# Nanobody substitutions against a cyanobacterial Apple domain-containing protein

The target is an Apple domain-containing protein from unclassified Leptolyngbyaceae.

Target sequence: MAILSFSLLATANPSFVIEFRTDRAGMDYNRFTVNSMEECLNACQRDSQCQAFTYVSPGYQPPDLNNQSPICWLKDGVPSAARRTGMISGVRQ

Starting nanobody, numbered sequentially along the chain: QVQLQESGGGLVQAGGSLRLSCAASGSISSFDGMGWYRQAPGKQREFVAISFEDLKFYAGSVKGRFTISRDNAKNTVYLQMNSLEPEDTAVYYCNVQKGLKNYWGQGTQVTVSA

Predicted complex (target, then binder):
Amino acid sequence: MAILSFSLLATANPSFVIEFRTDRAGMDYNRFTVNSMEECLNACQRDSQCQAFTYVSPGYQPPDLNNQSPICWLKDGVPSAARRTGMISGVRQ
Amino acid sequence: QVQLQESGGGLVQAGGSLRLSCAASGSISSFDGMGWYRQAPGKQREFVAISFEDLKFYAGSVKGRFTISRDNAKNTVYLQMNSLEPEDTAVYYCNVQKGLKNYWGQGTQVTVSA
């Protein structure tokens, strides 16, 4: 009885706020290449440890600015925001 | 300072279509991003569709059915919603990012009946 009720409450379906031209450097626990920002968001959403992510477009990963594929950085906290071309961050609400 | 006003919500049968509009104060070409989020009763607000320059991003559950677009001359962003399902029932919120700040509309109700 209660199990289905708890599952259907869906309060565990967290929302992310997406931040364009924004880096949130630090607190990284994982990095990997992705094909889209949505893949980065989904990876963060599936991992309860993940509190924020930063998606780095091809050519924008410091210091080399040379990544041919987008990179997803998963974070176990919420670093300070900074304006940064080529980056999209998301913060779990 | 940005003010947002949504319109176009309503009641529609499953399989139907609606077009949401969000009129923004100021030029939408000066925004870092514009988009739509939604919140169903008892759920957290979720990402639906967002636009940044010529790039568009969609939640998996709406990809192929929803289309975000904009009209810079009218300072308006749109969400075309096709093949609507009861699970799309929610309050839809317009969102704009300018700099490091986010602005939200008051929301428009979309109700999809079986």

Nothing was tested at the bench; all structures and effects on binding are a model's predictions.

## G33N and Y58R

The starting nanobody is the initial working design. Its G33, in CDR1, grazes target F20, and its Y58, in CDR2, grazes target E38. Together, G33N and Y58R are predicted to diminish binding sharply. The model no longer places the nanobody with confidence, so the new contacts are unknown. A side chain at 33 may crowd the interface, but the two effects cannot be separated. Both substitutions are dropped.

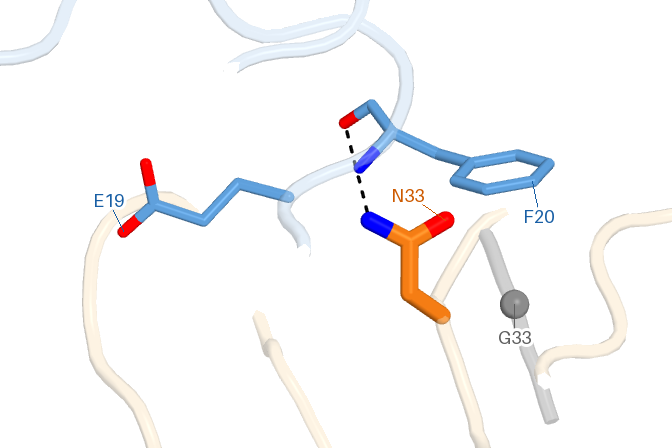
G33N near target E19 and F20, with the old side chain in gray, the new one in orange and the target's residues in blue. Each close-up shows one of several predicted models, with close polar atoms joined by dashes; the discussion ignores those that don't recur across predictions.

## N102D

N102D puts a negative charge in CDR3, where the asparagine lightly touches V17 and I18 on a target strand. The design comes out far behind in the prediction, with no reliable pose. A carboxylate is costly to strip of water and may be poorly suited to these hydrophobic neighbors. N102 stays.

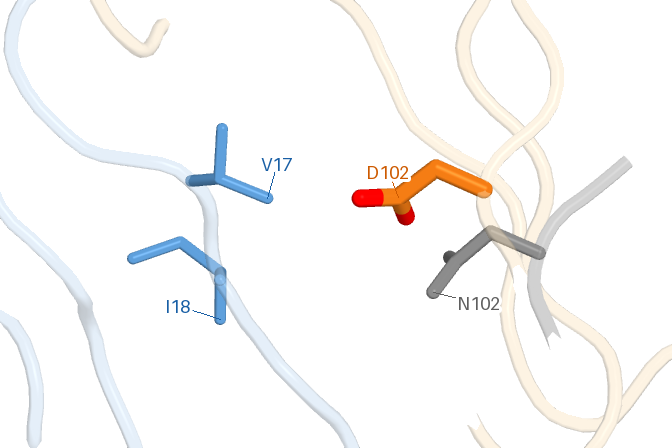
N102D beside target V17 and I18.

## G33F

G33F replaces the glycine that skims target F20 with an aromatic residue. By the model, this design is much less likely to bind, and its placement is uncertain. Since the substitution is made alone, it suggests that position 33 lacks room for a ring or needs glycine's backbone flexibility. The glycine is retained.

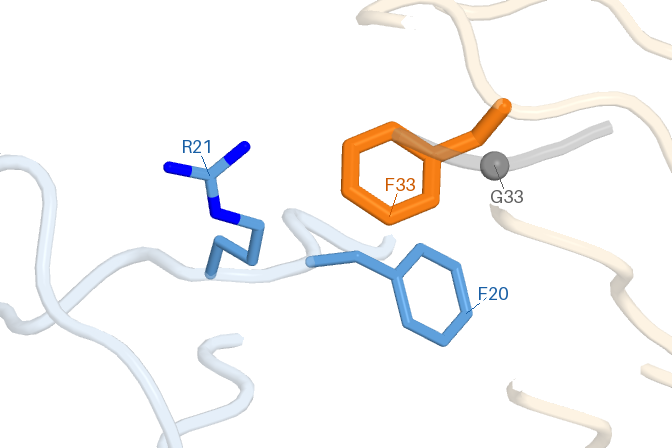
G33F near target F20 and R21.

## S51T

S51T adds a methyl group to a CDR2 residue at the fringe of target F20. The design scores level with the working design. Threonine makes the same marginal contact, so the methyl probably finds nothing to pack against. The substitution is not adopted.

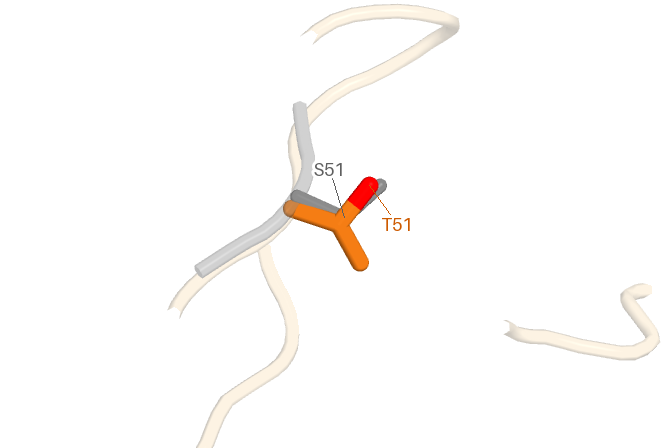
S51T, with no target residue close enough to be drawn.

## D32E and F57L

D32E lengthens a CDR1 acid that forms salt bridges with target R21 and R83. F57L shrinks a CDR2 residue lying against target I88 and the helix residues M37 and E38. The pair is predicted to boost binding. E32 keeps the salt bridges and also packs against R21, while L57 stays on the helix but leaves I88. Longer reach at 32 or an easier fit at 57 could be responsible. Both enter the working design.

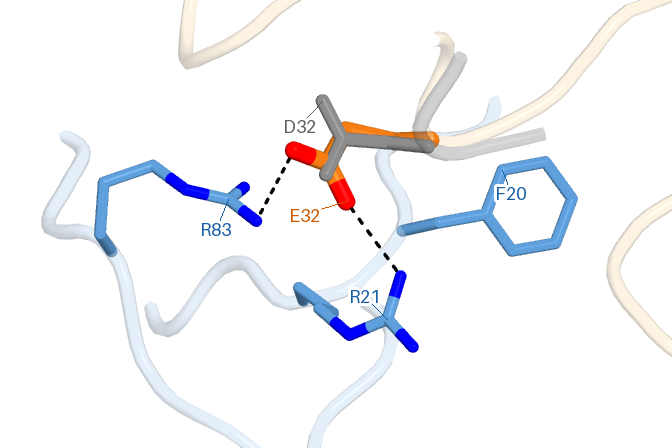
D32E with target F20, R21 and R83.

## L57S

L57S places a small polar residue where the binder's leucine rests on target M37 and E38. Predicted binding is essentially unchanged. Serine gives up the packing and hydrogen-bonds to E38, a trade that appears roughly even. L57 remains.

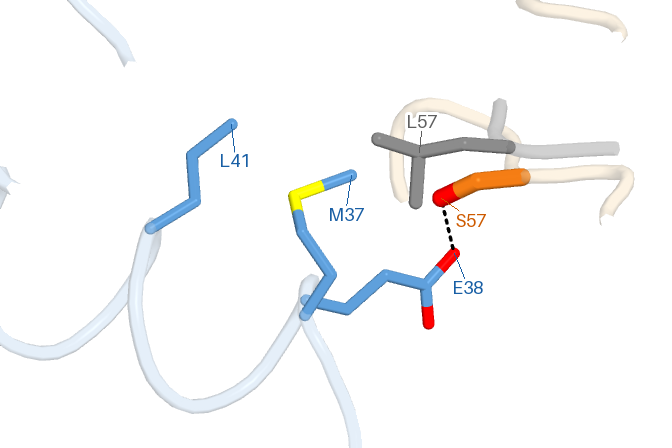
L57S facing target M37, E38 and L41.

## I50V

I50V trims a carbon from the CDR2 side chain seated against target I18 and F20. The design comes out ahead in the prediction. Valine packs against the same residues, so the contacts do not explain the gain, although a smaller branched side chain might fit this hydrophobic patch with less strain. V50 is carried forward.

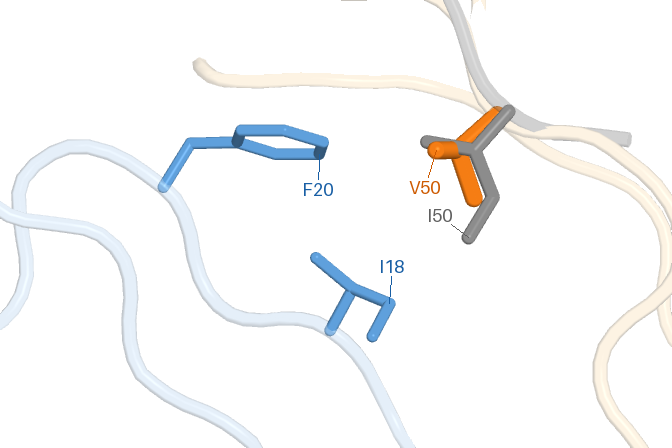
I50V against target I18 and F20.

## L100K

In CDR3, L100 nestles against the target loop formed by A81, A82 and R83. With L100K, the design scores far below the working design in predicted binding. Lysine only brushes A81 and R83. The likely costs are lost hydrophobic packing and a positive charge brought near an arginine. The leucine is kept.

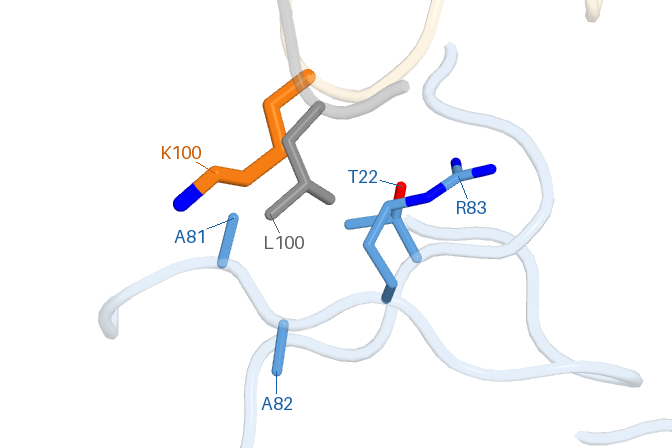
L100K with target T22, A81, A82 and R83.

## L55I

L55I shifts the branch point of a CDR2 side chain that makes glancing contact with target F20 and I88. The prediction hardly moves. Isoleucine still grazes F20 but no longer reaches I88, a contact probably too slight to matter. The working design keeps L55.

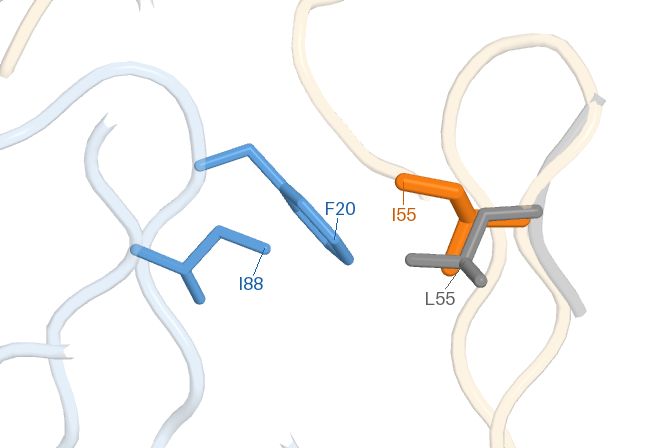
L55I near target F20 and I88.

## F52I

F52I removes the CDR2 ring that lies against target F20 and R21. It is predicted to diminish binding. Isoleucine holds on to F20 but loses R21, suggesting that hydrophobicity alone is not enough here. A broad aromatic face can meet both a neighboring ring and an arginine side chain. F52 stays.

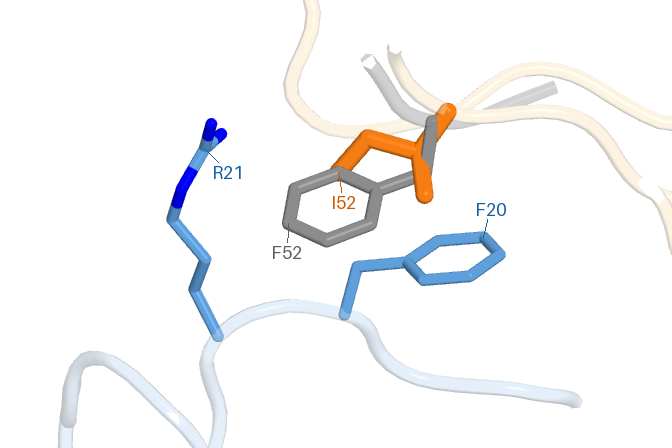
F52I beside target F20 and R21.

## F52V and E53R

F52V shortens the same residue on target F20 and R21, while E53R reverses the charge of its neighbor, which forms a salt bridge with R21. The model finds this design far less likely to bind. V52 packs only against F20, R53 finds no stable partner, and binder E32 loses its salt bridges to R21 and R83. Less packing and charge repulsion plausibly combine to loosen this region, though their shares are unknown. Neither substitution is kept.

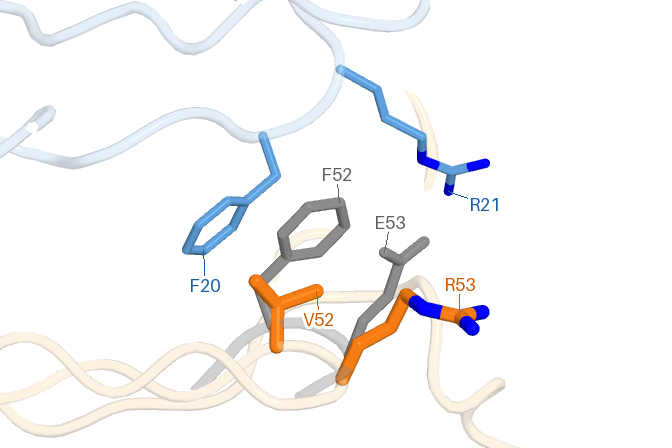
F52V and E53R with target F20 and R21.

## E32D and L57I

E32D restores the shorter acid opposite target R21 and R83, and L57I reshapes the residue on target M37 and E38. The design comes out about even in the prediction. D32 bridges to both arginines, I57 packs against M37 and F20, and binder E53 loses its salt bridge to R21. Either acid seems workable at 32, although opposing effects could be cancelling. The working design is unchanged.

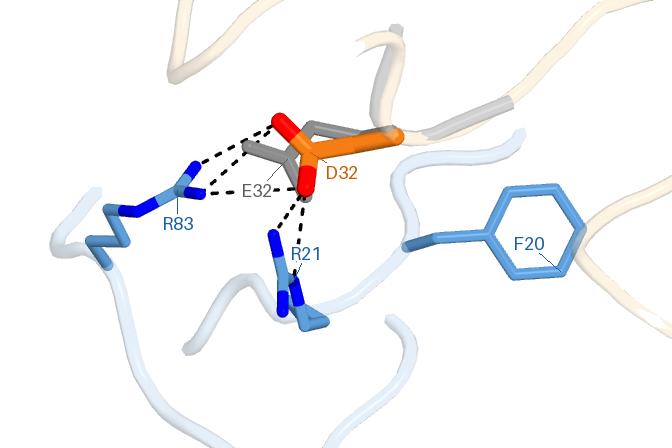
E32D with target F20, R21 and R83.

## E32D and G33Y

E32D again shortens the acid paired with target R21 and R83, this time with G33Y at the glycine bordering target F20. Predicted binding falls steeply, and the model cannot settle on a pose. Tyrosine is the likelier cause, because D32 is tolerated in other designs and every design replacing G33 has lost its defined placement. Both substitutions are discarded.

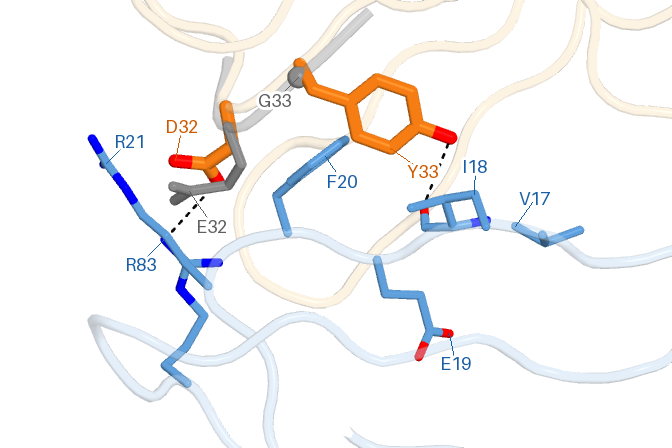
E32D and G33Y near target V17 to R21 and R83.

## N102L

N102 now sits in light contact with target V17, I18 and E19. N102L makes it nonpolar, and the design scores above the working design in predicted binding. Leucine itself only skims V17 and I18, but binder F52 gains packing against target I88. A nonpolar side chain may suit this stretch of strand and let the nanobody seat a little differently, which would also fit the poor result with aspartate. L102 joins the working design.

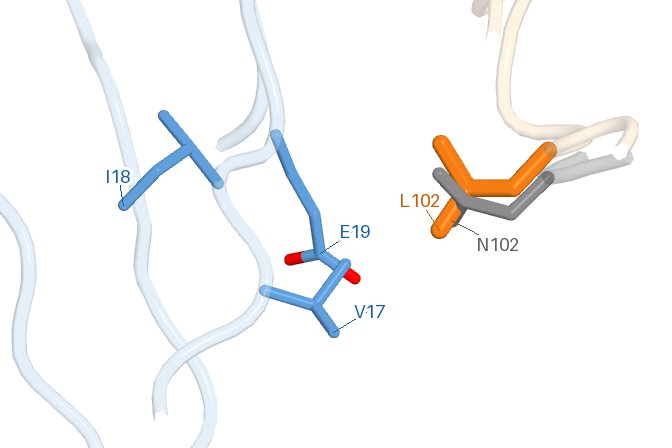
N102L beside target V17, I18 and E19.

## F52R and A59T

F52R introduces a positive charge in place of the ring on target F20, R21 and I88. A59T enlarges a CDR2 residue just within reach of target N13 and P14. The design comes out behind in the prediction. R52 still packs against F20 but lies close to the like-charged R21. T59 grazes only P14, and binder S61 loses its hydrogen bond to N13. Losing the ring probably contributes, as with F52I, but threonine may share the cost. Neither is adopted.

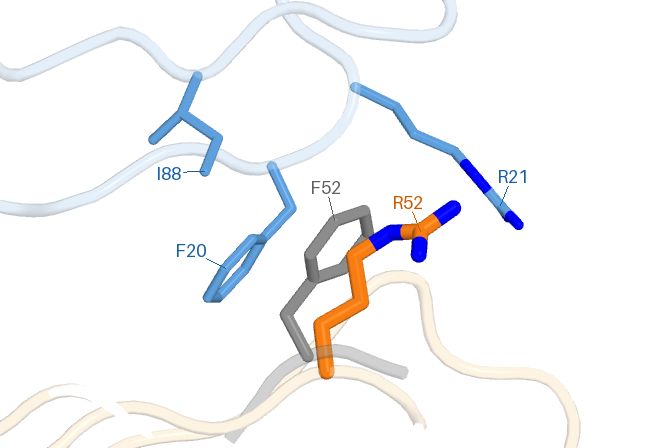
F52R with target F20, R21 and I88.

## E32Q and E53D

E32Q neutralizes the binder's partner for target R21 and R83, and E53D shortens its other acid paired with R21. By the model, the design is less likely to bind. Q32 packs against R21 without a salt bridge, D53 hardly reaches it, and binder F52 slips off target I88. The arginines appear to need acids close enough to pair with them, though neither substitution is tested alone. Both glutamates remain.

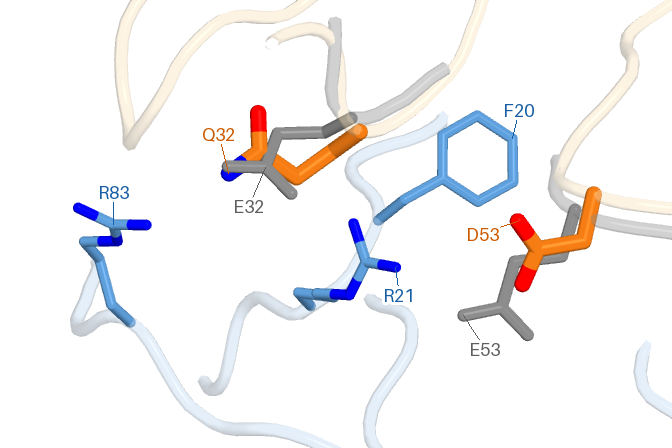
E32Q and E53D with target F20, R21 and R83.

## Q97Y and L102F

In CDR3, Q97 packs against target E19 and F20 and hydrogen-bonds to T22 and the F20 backbone, while L102 lightly touches V17 and I18. Q97Y and L102F together are predicted to diminish binding greatly. Y97 keeps the packing and the bond to T22 but loses the backbone bond, and F102 presses against V17, I18 and E19.

Elsewhere, binder E32 loses its salt bridge to R83, binder F47 its backbone hydrogen bond with P14, and binder F52 its packing on I88. The added bulk may push the nanobody out of position, so that closer local packing costs contacts farther away. Neither ring can be singled out, and both are dropped.

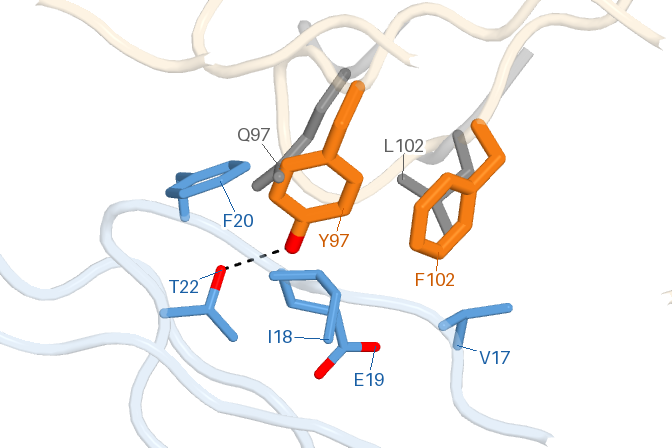
Q97Y and L102F along target V17 to F20 and T22.

## A59F and L100S

A59F enlarges the residue at the edge of target N13 and P14, while L100S shrinks the one packed against target T22, A81, A82 and R83. The design falls far behind in the prediction. F59 packs against N13, but S100 retains only a faint contact with R83. Binder F47 loses its packing on P14, and the hydrogen bonds from binder S61 to N13 and from Q97 to T22 disappear. Losing the leucine is probably costly, as with L100K, and F59 may also disturb the N13 loop. The working design stands.

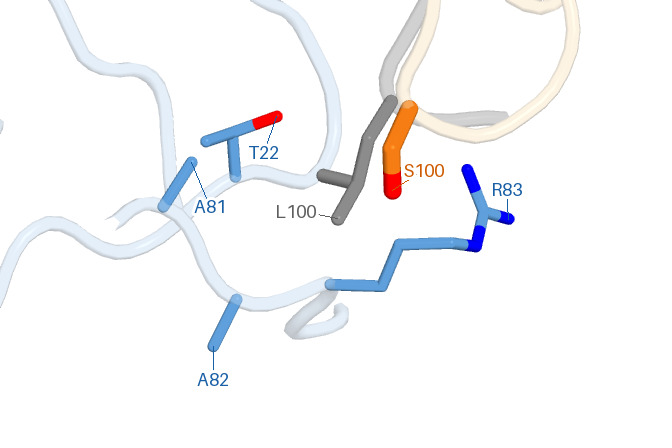
L100S with target T22, A81, A82 and R83.

## The final design

The best design carries D32E, I50V, F57L and N102L. It scores far above the starting nanobody in predicted binding, and its interface is modelled with confidence.

Final sequence: QVQLQESGGGLVQAGGSLRLSCAASGSISSFEGMGWYRQAPGKQREFVAVSFEDLKLYAGSVKGRFTISRDNAKNTVYLQMNSLEPEDTAVYYCNVQKGLKLYWGQGTQVTVSA

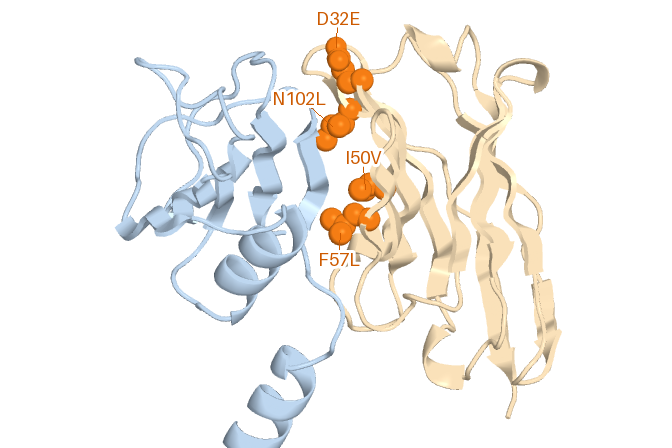
The final complex, with the target in pale blue, the binder in pale orange and the side chains that differ from the start as orange spheres.

## What the target wants from a binder

The predictions favor closely fitted hydrophobic side chains along the target's V17 to F20 strand. On the binder, that means valine at 50 against I18 and F20, phenylalanine at 52 against F20, R21 and I88, and leucine at 102 near V17 and I18. Leucine at 100 covers T22 and the A81 to R83 loop. Acids are favored opposite the target's R21 and R83, with glutamate or aspartate at 32 and glutamate at 53.

Binder Q97 and Y37 supply hydrogen bonds to the strand's backbone. The modelled interface also draws on framework residues that are never varied: Y37 and W104 against target V17, F47 on P14 and I18, E46 and S61 at N13, and K63 paired with E38. Binder position 57 accepts both hydrophobic and small polar residues, and conservative changes at 51 and 55 make little predicted difference.

The predictions argue against replacing G33, putting an acid at 102, removing the ring at 52 or making 100 polar. Designs that bring positive charge near the target's arginines, or aromatic rings to both 97 and 102, are also disfavored. Light contact does not make a position safe to change, as 33 and 102 show.